Variants of a minibinder against a rubrerythrin diiron-binding domain-containing protein

The target was a rubrerythrin diiron-binding domain-containing protein from Paenibacillaceae, or possibly one domain of it: MPQPGLANWPYHRSSDMVITLIQQSIQGERNDELFYDFLIKLAPTPQEKEVITGIRDDERKHRAMFRTLYTQLTGKAPAVADGAPEQLPASYLEGIEKALLGELKAFEKYRTIYLHINPQYRDWIFEIMTDEIKHAGYYNWLYAKNK

The starting design was a 94-residue minibinder: SAELSPEELVRFQRDVLEEYDVSAALEDGIMRVFTRNGRSADRFGALFAAIEEDPAVLERTLSSYAPSFSEEDRAQFPRILALNERLQEVRARR

Predicted structure:
């Protein structure tokens, strides 16, 4: 049976999926922070440290944006996952490869958010998505430089 | 130079997560009161970068916007400022 305000039914279902994907992005933040700071520590040159630091700073910006979106869409404060730290990569090069593949997977998730989120927030997601591709480019360069 | 002893790794993880937890709490506090008072989230990145560069920016920003906030939200300012101060202490130890 259609509800009063039938236009809200498809929006509500899209919002539920979008909220789930945003929560997933928030839940990984503590492990991501460890991961980036570890790579910065391992980076063998000041230039590589500077590049990865810029990526970490972008990721901190993205976290603030996702937390804000969560609160605006749900009216609730986002929960941050508690738990034991995930295992860090065994080497700088292994870490760079993991980061590269992770950025590309994140891009696919953010594209799904982009396609289903309320249009007023699409510019936020566009910024996040394009930063992920920029980061993948940097990690690919770092990998080639260190293999 | 790149490898950490087990003790160094534990200390590294503790220090990173402590800083993260304080910074996340600060950011959440700021975003909550500003979002509830109609401020756009697309400017938070610049604000957080400015606070990181000069921590005094936070108090000035809160004071500047205080007249437009509810009494309930203004009551949160001392906690937000305390988190900012705590973040500086944590960063100084790293």
């Amino acid at each position: 049976m259609p509800q009063p305000g039938l236009a809200n039914w498809p929006y509500h279902r899209s919002s539920d999926m979008v909220i789930t994907l945003i929560q997933q992005s928030i839940q990984g933040e503590r492990n991501d922070e460890l991961f980036y700071d570890f790579l910065i520590k391992l980076a063998p040159t000041p230039q590589e440290k500077e590049v990865i630091t810029g990526i970490r700073d972008d990721e901190r910006k993205h976290r603030a944006m996702f937390r804000t979106l969560y609160t605006q869409l749900t009216g609730k404060a986002p929960a941050v996952a508690d738990g034991a730290p995930e295992q860090l990569p065994a080497s700088y090069l292994e870490g760079i490869e993991k980061a590269l593949l992770g950025e590309l997977k994140a891009f696919e998730k953010y594209r799904t958010i982009y396609l289903h989120i309320n249009p007023q927030y699409r510019d936020w997601i566009f910024e996040i998505m394009t930063d992920e591709i920029k980061h993948a480019g940097y990690y690919n360069w770092l990998y080639a430089k260190n293999k | 130079s790149a490898e950490l002893s087990p003790e160094e790794l534990v200390r590294f993880q503790r220090d990173v997560l402590e800083e993260y937890d304080v910074s996340a709490a600060l950011e959440d506090g700021i975003m909550r009161v500003f979002t509830r008072n109609g401020r756009s989230a697309d400017r938070f990145g610049a604000l957080f970068a400015a606070i990181e560069e000069d921590p005094a920016v936070l108090e000035r920003t809160l004071s500047s916007y205080a007249p437009s906030f509810s009494e309930e939200d203004r009551a949160q300012f001392p906690r937000i400022l305390a988190l900012n101060e705590r973040l500086q202490e944590v960063r100084a130890r790293r």

The site was mostly helical. Binder helix 1 lay along a target stretch from Glu29 to Lys41, where Leu34 and Phe38 sat among charged side chains, and also reached the target's Arg63 and Arg67. Binder helix 2 met target Ala64, Thr68 and Trp124.

Nothing was measured; all structures and binding effects were computed. Each mutant was made from, and compared with, the best design so far, called the template.

E52L changed a glutamate in binder helix 2 that only grazed target Arg60. The mutation was predicted to impair binding. The leucine made no closer contact, and binder Tyr20 lost its hydrogen bond to target Arg67. Removing a negative charge near an arginine-rich surface may have been the cost.

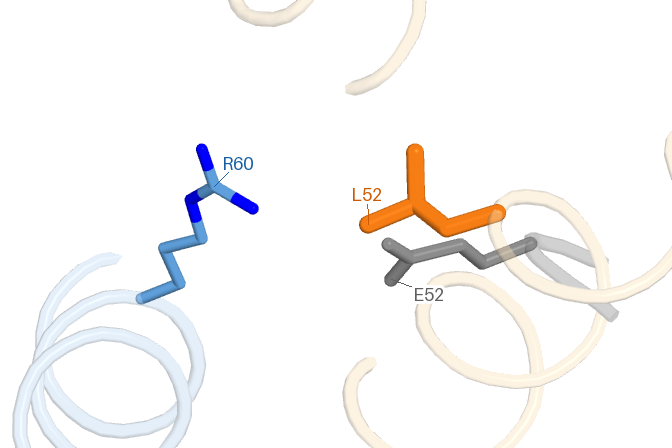
E52L beside target Arg60, with the old side chain in gray, the new one in orange and target residues in blue. Only one of the repeated predictions is pictured each time, with dashes for its possible hydrogen bonds; the text counts only contacts that most of the models share.

D42M replaced a helix 2 aspartate at the fringe of target Trp124. Predicted binding was essentially unchanged. The methionine stayed just as peripheral. Binder Tyr20 lost its bond to target Arg67 here too, so that loss alone probably did not explain the E52L result.

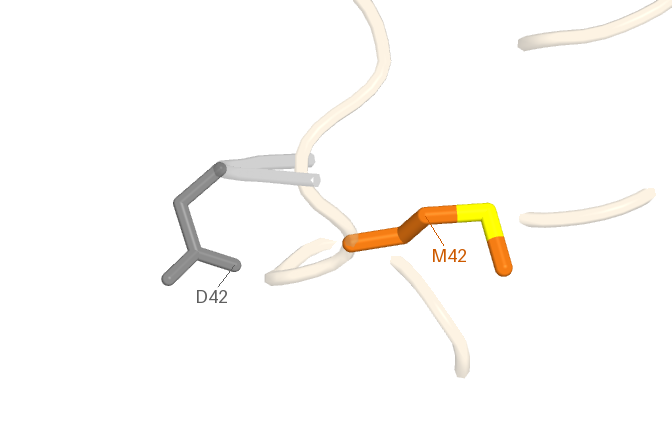
D42M, with the old binder laid onto the new pose and no target residue near enough to draw.

F12W and Y20Q altered two aromatics in helix 1. Phe12 had rested against target Asp37, Phe38 and Lys41, while Tyr20 had hydrogen-bonded to target Glu29 and Arg67 and lain against Arg30, Glu33 and Arg63. This mutant was expected to be a far weaker binder. It could not be placed reliably on the target. Glutamine lacks tyrosine's reach and broad ring, and tryptophan may have been too bulky, but the effects could not be separated.

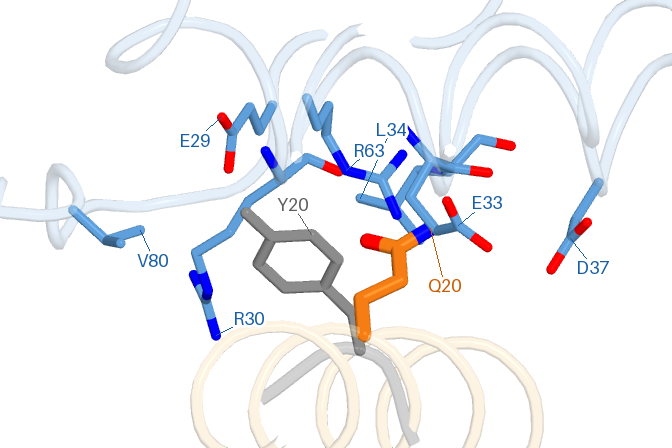
Y20Q, laid onto the earlier pose, among target residues including Glu29, Arg30, Glu33 and Arg63.

F12K changed the same phenylalanine, together with M31L at a helix 1 methionine that touched target Arg67. The pair was predicted to impair binding severely. Again there was no trustworthy complex to inspect. A lysine beside target Lys41 could have been repelled, though the branched leucine may also have fitted poorly.

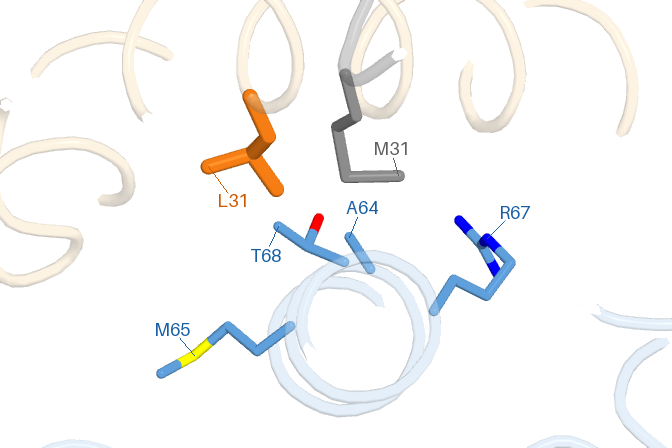
M31L with target Ala64, Met65, Arg67 and Thr68.

E27I, R32M and R39V removed three charged side chains. In helix 1, Glu27 had no consistent partner and Arg32 just brushed target Ala77; Arg39, in the following loop, made no lasting contact. Together they were predicted to improve binding, and the mutant became the template. Ile27 now lay against target Arg63, Ala64 and Arg67, and Met32 against Lys76 and Ala77, while Val39 skimmed Gln72. Binder Asp28 gained contact with target Ala77 and Pro78, and binder Met31 shifted from target Arg67 to Thr68. Covering the aliphatic parts of these basic residues plausibly helped, as may shedding two arginines.

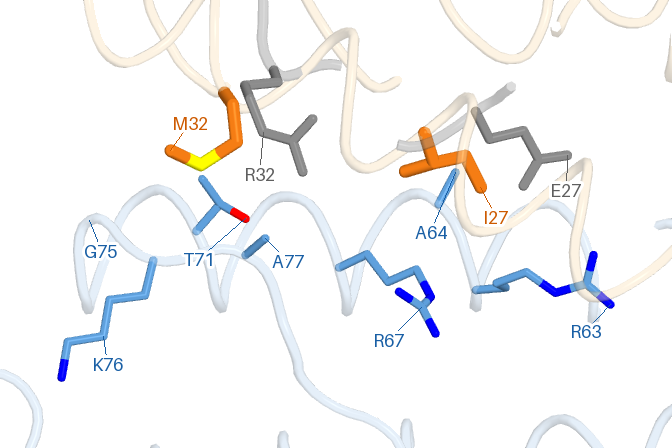
E27I and R32M with target residues including Arg63, Ala64, Arg67, Lys76 and Ala77.

M31A truncated the methionine, which by then sat against target Thr68 and Thr71. The result was expected to be a much stronger binder and was carried forward. Alanine still touched both threonines, and contacts appeared elsewhere: binder Ala24 with target Arg67, binder Thr35 with target Gln72, and binder Ala41 with target Tyr121. The methionine had probably been too large, and a methyl group let the surfaces settle together.

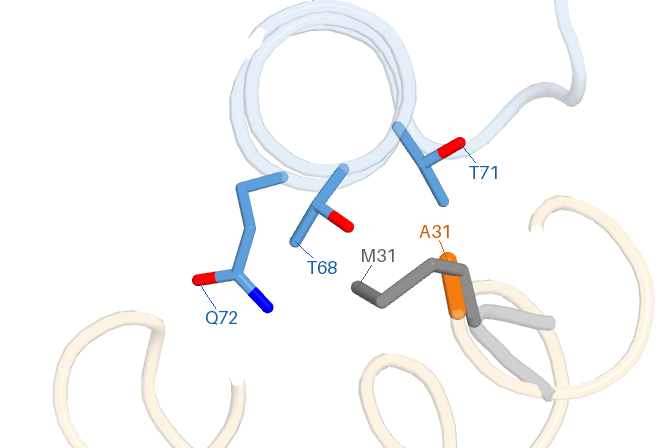
M31A with target Thr68, Thr71 and Gln72.

L4I and E19I changed a loop leucine touching target Lys41 and a helix 1 glutamate that, in this template, formed a salt bridge with target Arg60. A weaker binder was predicted. Ile4 added contact with target Phe38, but Ile19 hardly reached Glu33 or Arg60. Binder Ser23 also lost a hydrogen bond to target Arg63, and binder Thr35 left target Gln72. The missing salt bridge seemed the likeliest cause, though it was not tested alone.

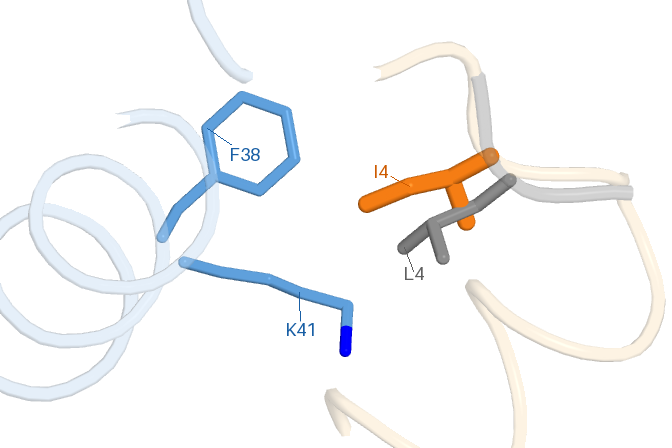
L4I with target Phe38 and Lys41.

A24V enlarged a helix 1 alanine next to target Arg67, while F44I replaced a helix 2 ring lying against target Thr68 and Trp124. This combination was predicted to improve binding, and both mutations entered the template. Val24 spanned target Arg63 and Arg67, whereas Ile44 kept only Thr68. Binder Asp42 gained a hydrogen bond to target Trp124, and binder Tyr20 gained contact with target Glu33, although binder Ser23 and Ala31 lost their links to target Arg63 and Thr68, respectively. Better cover for the arginine stems or more room near the tryptophan could have been responsible.

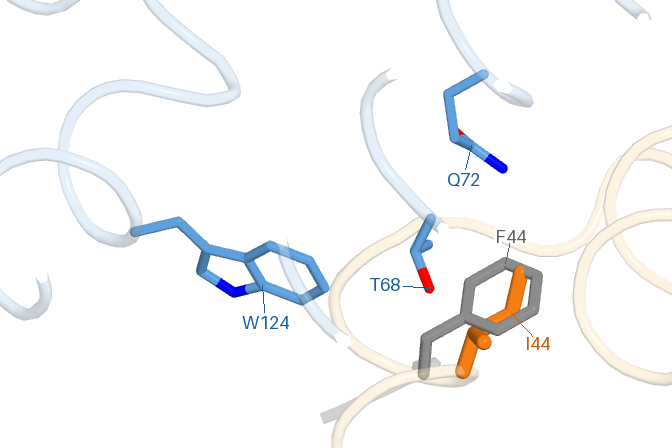
F44I with target Thr68, Gln72 and Trp124.

L4F and F12N changed two binder residues bordering target Lys41, of which Phe12 also touched Asp37 and Phe38. The mutant was expected to bind about as well as the template, which was retained. Asn12 hydrogen-bonded to target Asp37 and Lys41, and Phe4 covered Phe38 and Lys41. Polar bonds, perhaps aided by the new ring, apparently made up for the old ring.

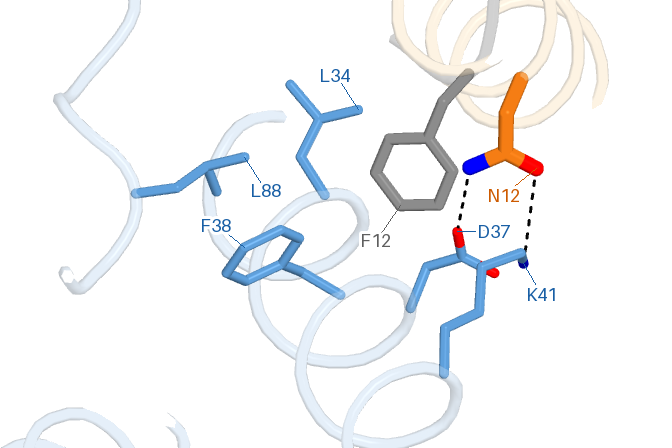
F12N with target Leu34, Asp37, Phe38, Lys41 and Leu88.

L17F and I27V both fell in helix 1, where Leu17 met target Arg30 and Leu34, and Ile27 met Arg63, Ala64 and Arg67. No real change in binding was predicted. Phe17 extended to target Pro85, and Val27 gave up Arg63, which regained its hydrogen bond with binder Ser23. Small gains and losses may have cancelled.

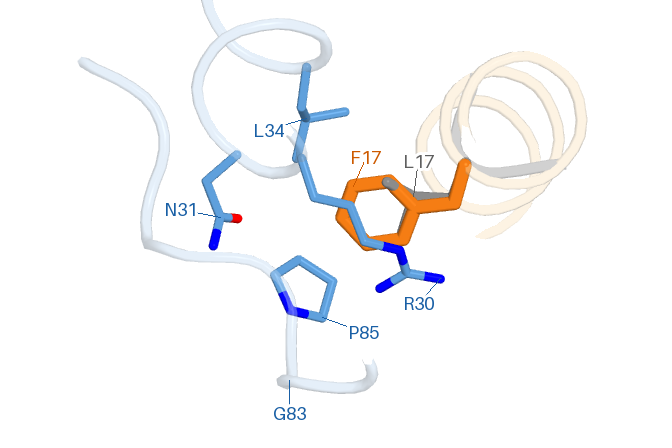
L17F with target Arg30, Asn31, Leu34, Gly83 and Pro85.

L9H and D28G replaced a helix 1 leucine that scarcely reached target Leu88 and an aspartate that formed a salt bridge with target Arg67 and touched Ala77. They were predicted to impair binding. Neither new residue held a contact, and binder Phe12 and Val24 parted from target Phe38 and Arg63, respectively. Losing the charge pair was a plausible cause, and glycine may also have loosened the helix.

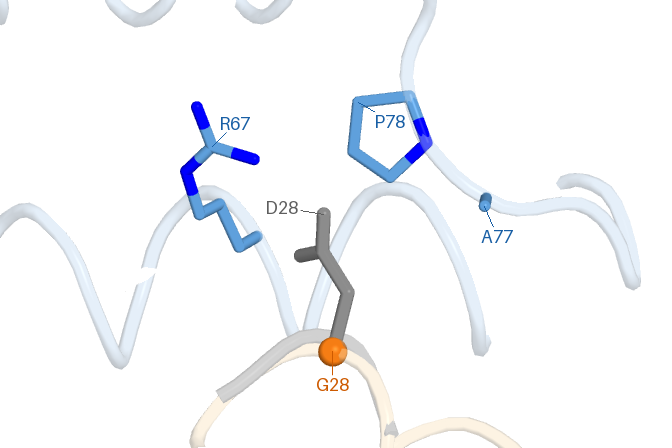
D28G with target Arg67, Ala77 and Pro78.

D28L changed that salt-bridging aspartate alone. This mutant was expected to be a much weaker binder. Leucine still touched target Arg67 but could not pair with its charge. Binder Val24 and Ile27 both lost target Arg63, and binder Ala31 lost target Thr71. Both substitutions at position 28 suggested a need for the carboxylate, with leucine's bulk perhaps disturbing its neighbours as well.

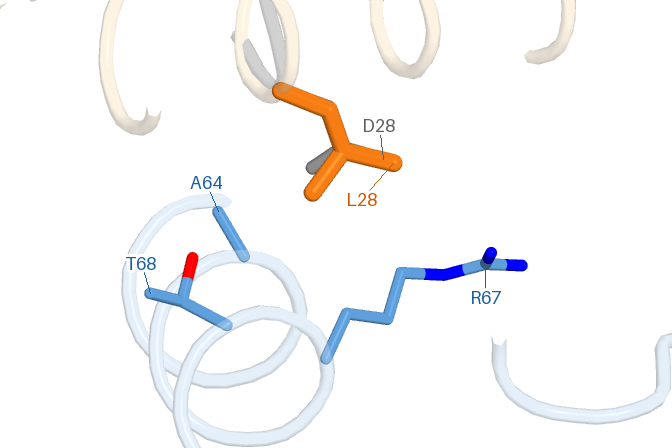
D28L with target Ala64, Arg67 and Thr68, the old binder laid onto the new pose.

A2L and V24Q changed a loop alanine with no regular partner and the valine lying across target Arg63 and Arg67. Binding was predicted to stay about level. Leu2 reached target Phe38 and Leu42, and Gln24 hydrogen-bonded to Arg67, but binder positions 24 and 27 both lost target Arg63. It looked like an even trade, and the template stood.

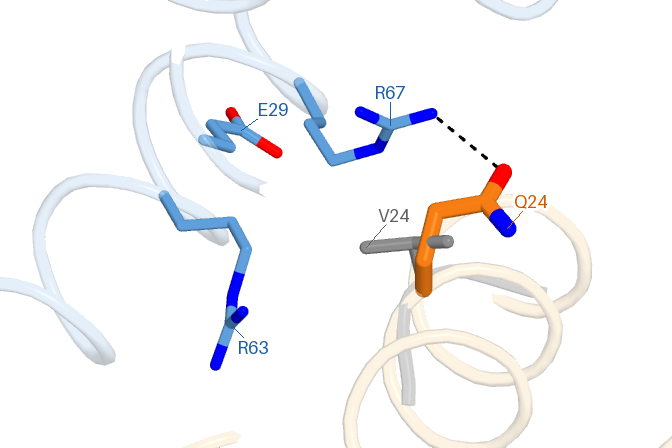
V24Q with target Glu29, Arg63 and Arg67.

A31S added a hydroxyl to the binder alanine facing target Thr71. The mutant was expected to be neither a stronger nor a weaker binder. Serine kept that contact and hydrogen-bonded to target Thr68. It was presumably small enough to fit, with the new bond roughly repaying the cost of desolvating the hydroxyl.

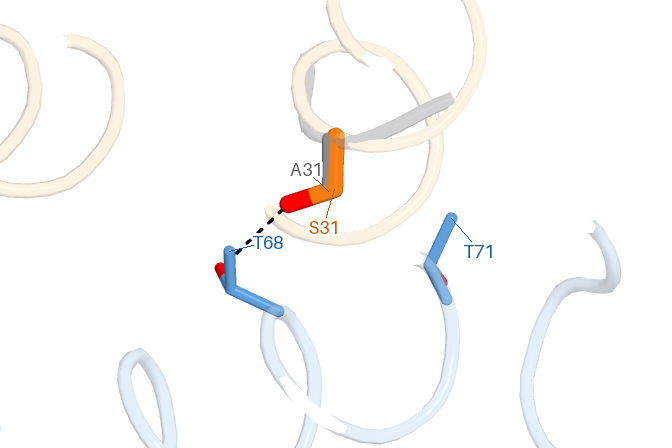
A31S with target Thr68 and Thr71.

N37Q lengthened a helix 1 asparagine that made no sustained contact with the target. It was predicted to leave binding much as it was. Glutamine found no partner either, which probably explained the indifference, although binder Thr35 slipped away from target Gln72.

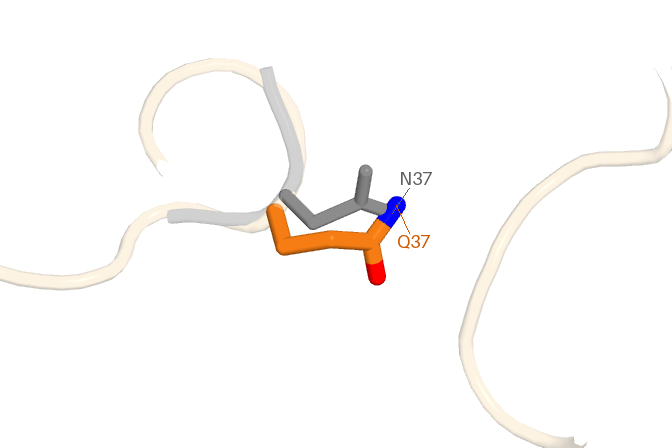
N37Q, with no target residue near enough to draw.

The best design overall carried E27I, R32M, R39V, M31A, A24V and F44I, and was expected to be a far stronger binder than the start. Its interface was modelled with confidence, and its sequence was: SAELSPEELVRFQRDVLEEYDVSVALIDGIAMVFTRNGVSADRIGALFAAIEEDPAVLERTLSSYAPSFSEEDRAQFPRILALNERLQEVRARR

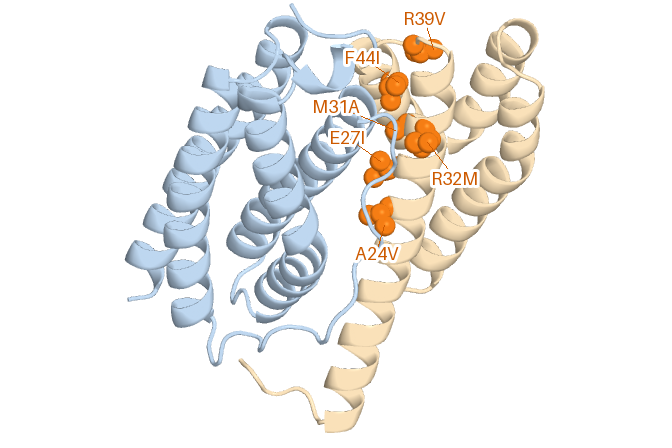
The final complex, with the target pale blue, the binder pale orange and side chains that differ from the start as orange spheres.

Against this target, the predictions favored an interface carried mainly by binder helix 1. It did best with aspartate at position 28 to pair with target Arg67, and a small residue, alanine or serine, at 31 facing target Thr68 and Thr71. Nonpolar side chains at binder positions 24, 27 and 32 suited the stems of target Arg63, Arg67 and Lys76, and isoleucine at 44 suited target Thr68, although these all arrived in combinations and glutamine was tolerated at 24. Binder Tyr20, Glu19 and Glu52 looked worth keeping, the first two on the evidence of double mutants only. Position 12 accepted phenylalanine or, alongside Phe4, asparagine. The predictions argued against bulk at 31, against trading acids near the target's arginines for hydrophobic residues and, less certainly, against lysine or tryptophan at 12.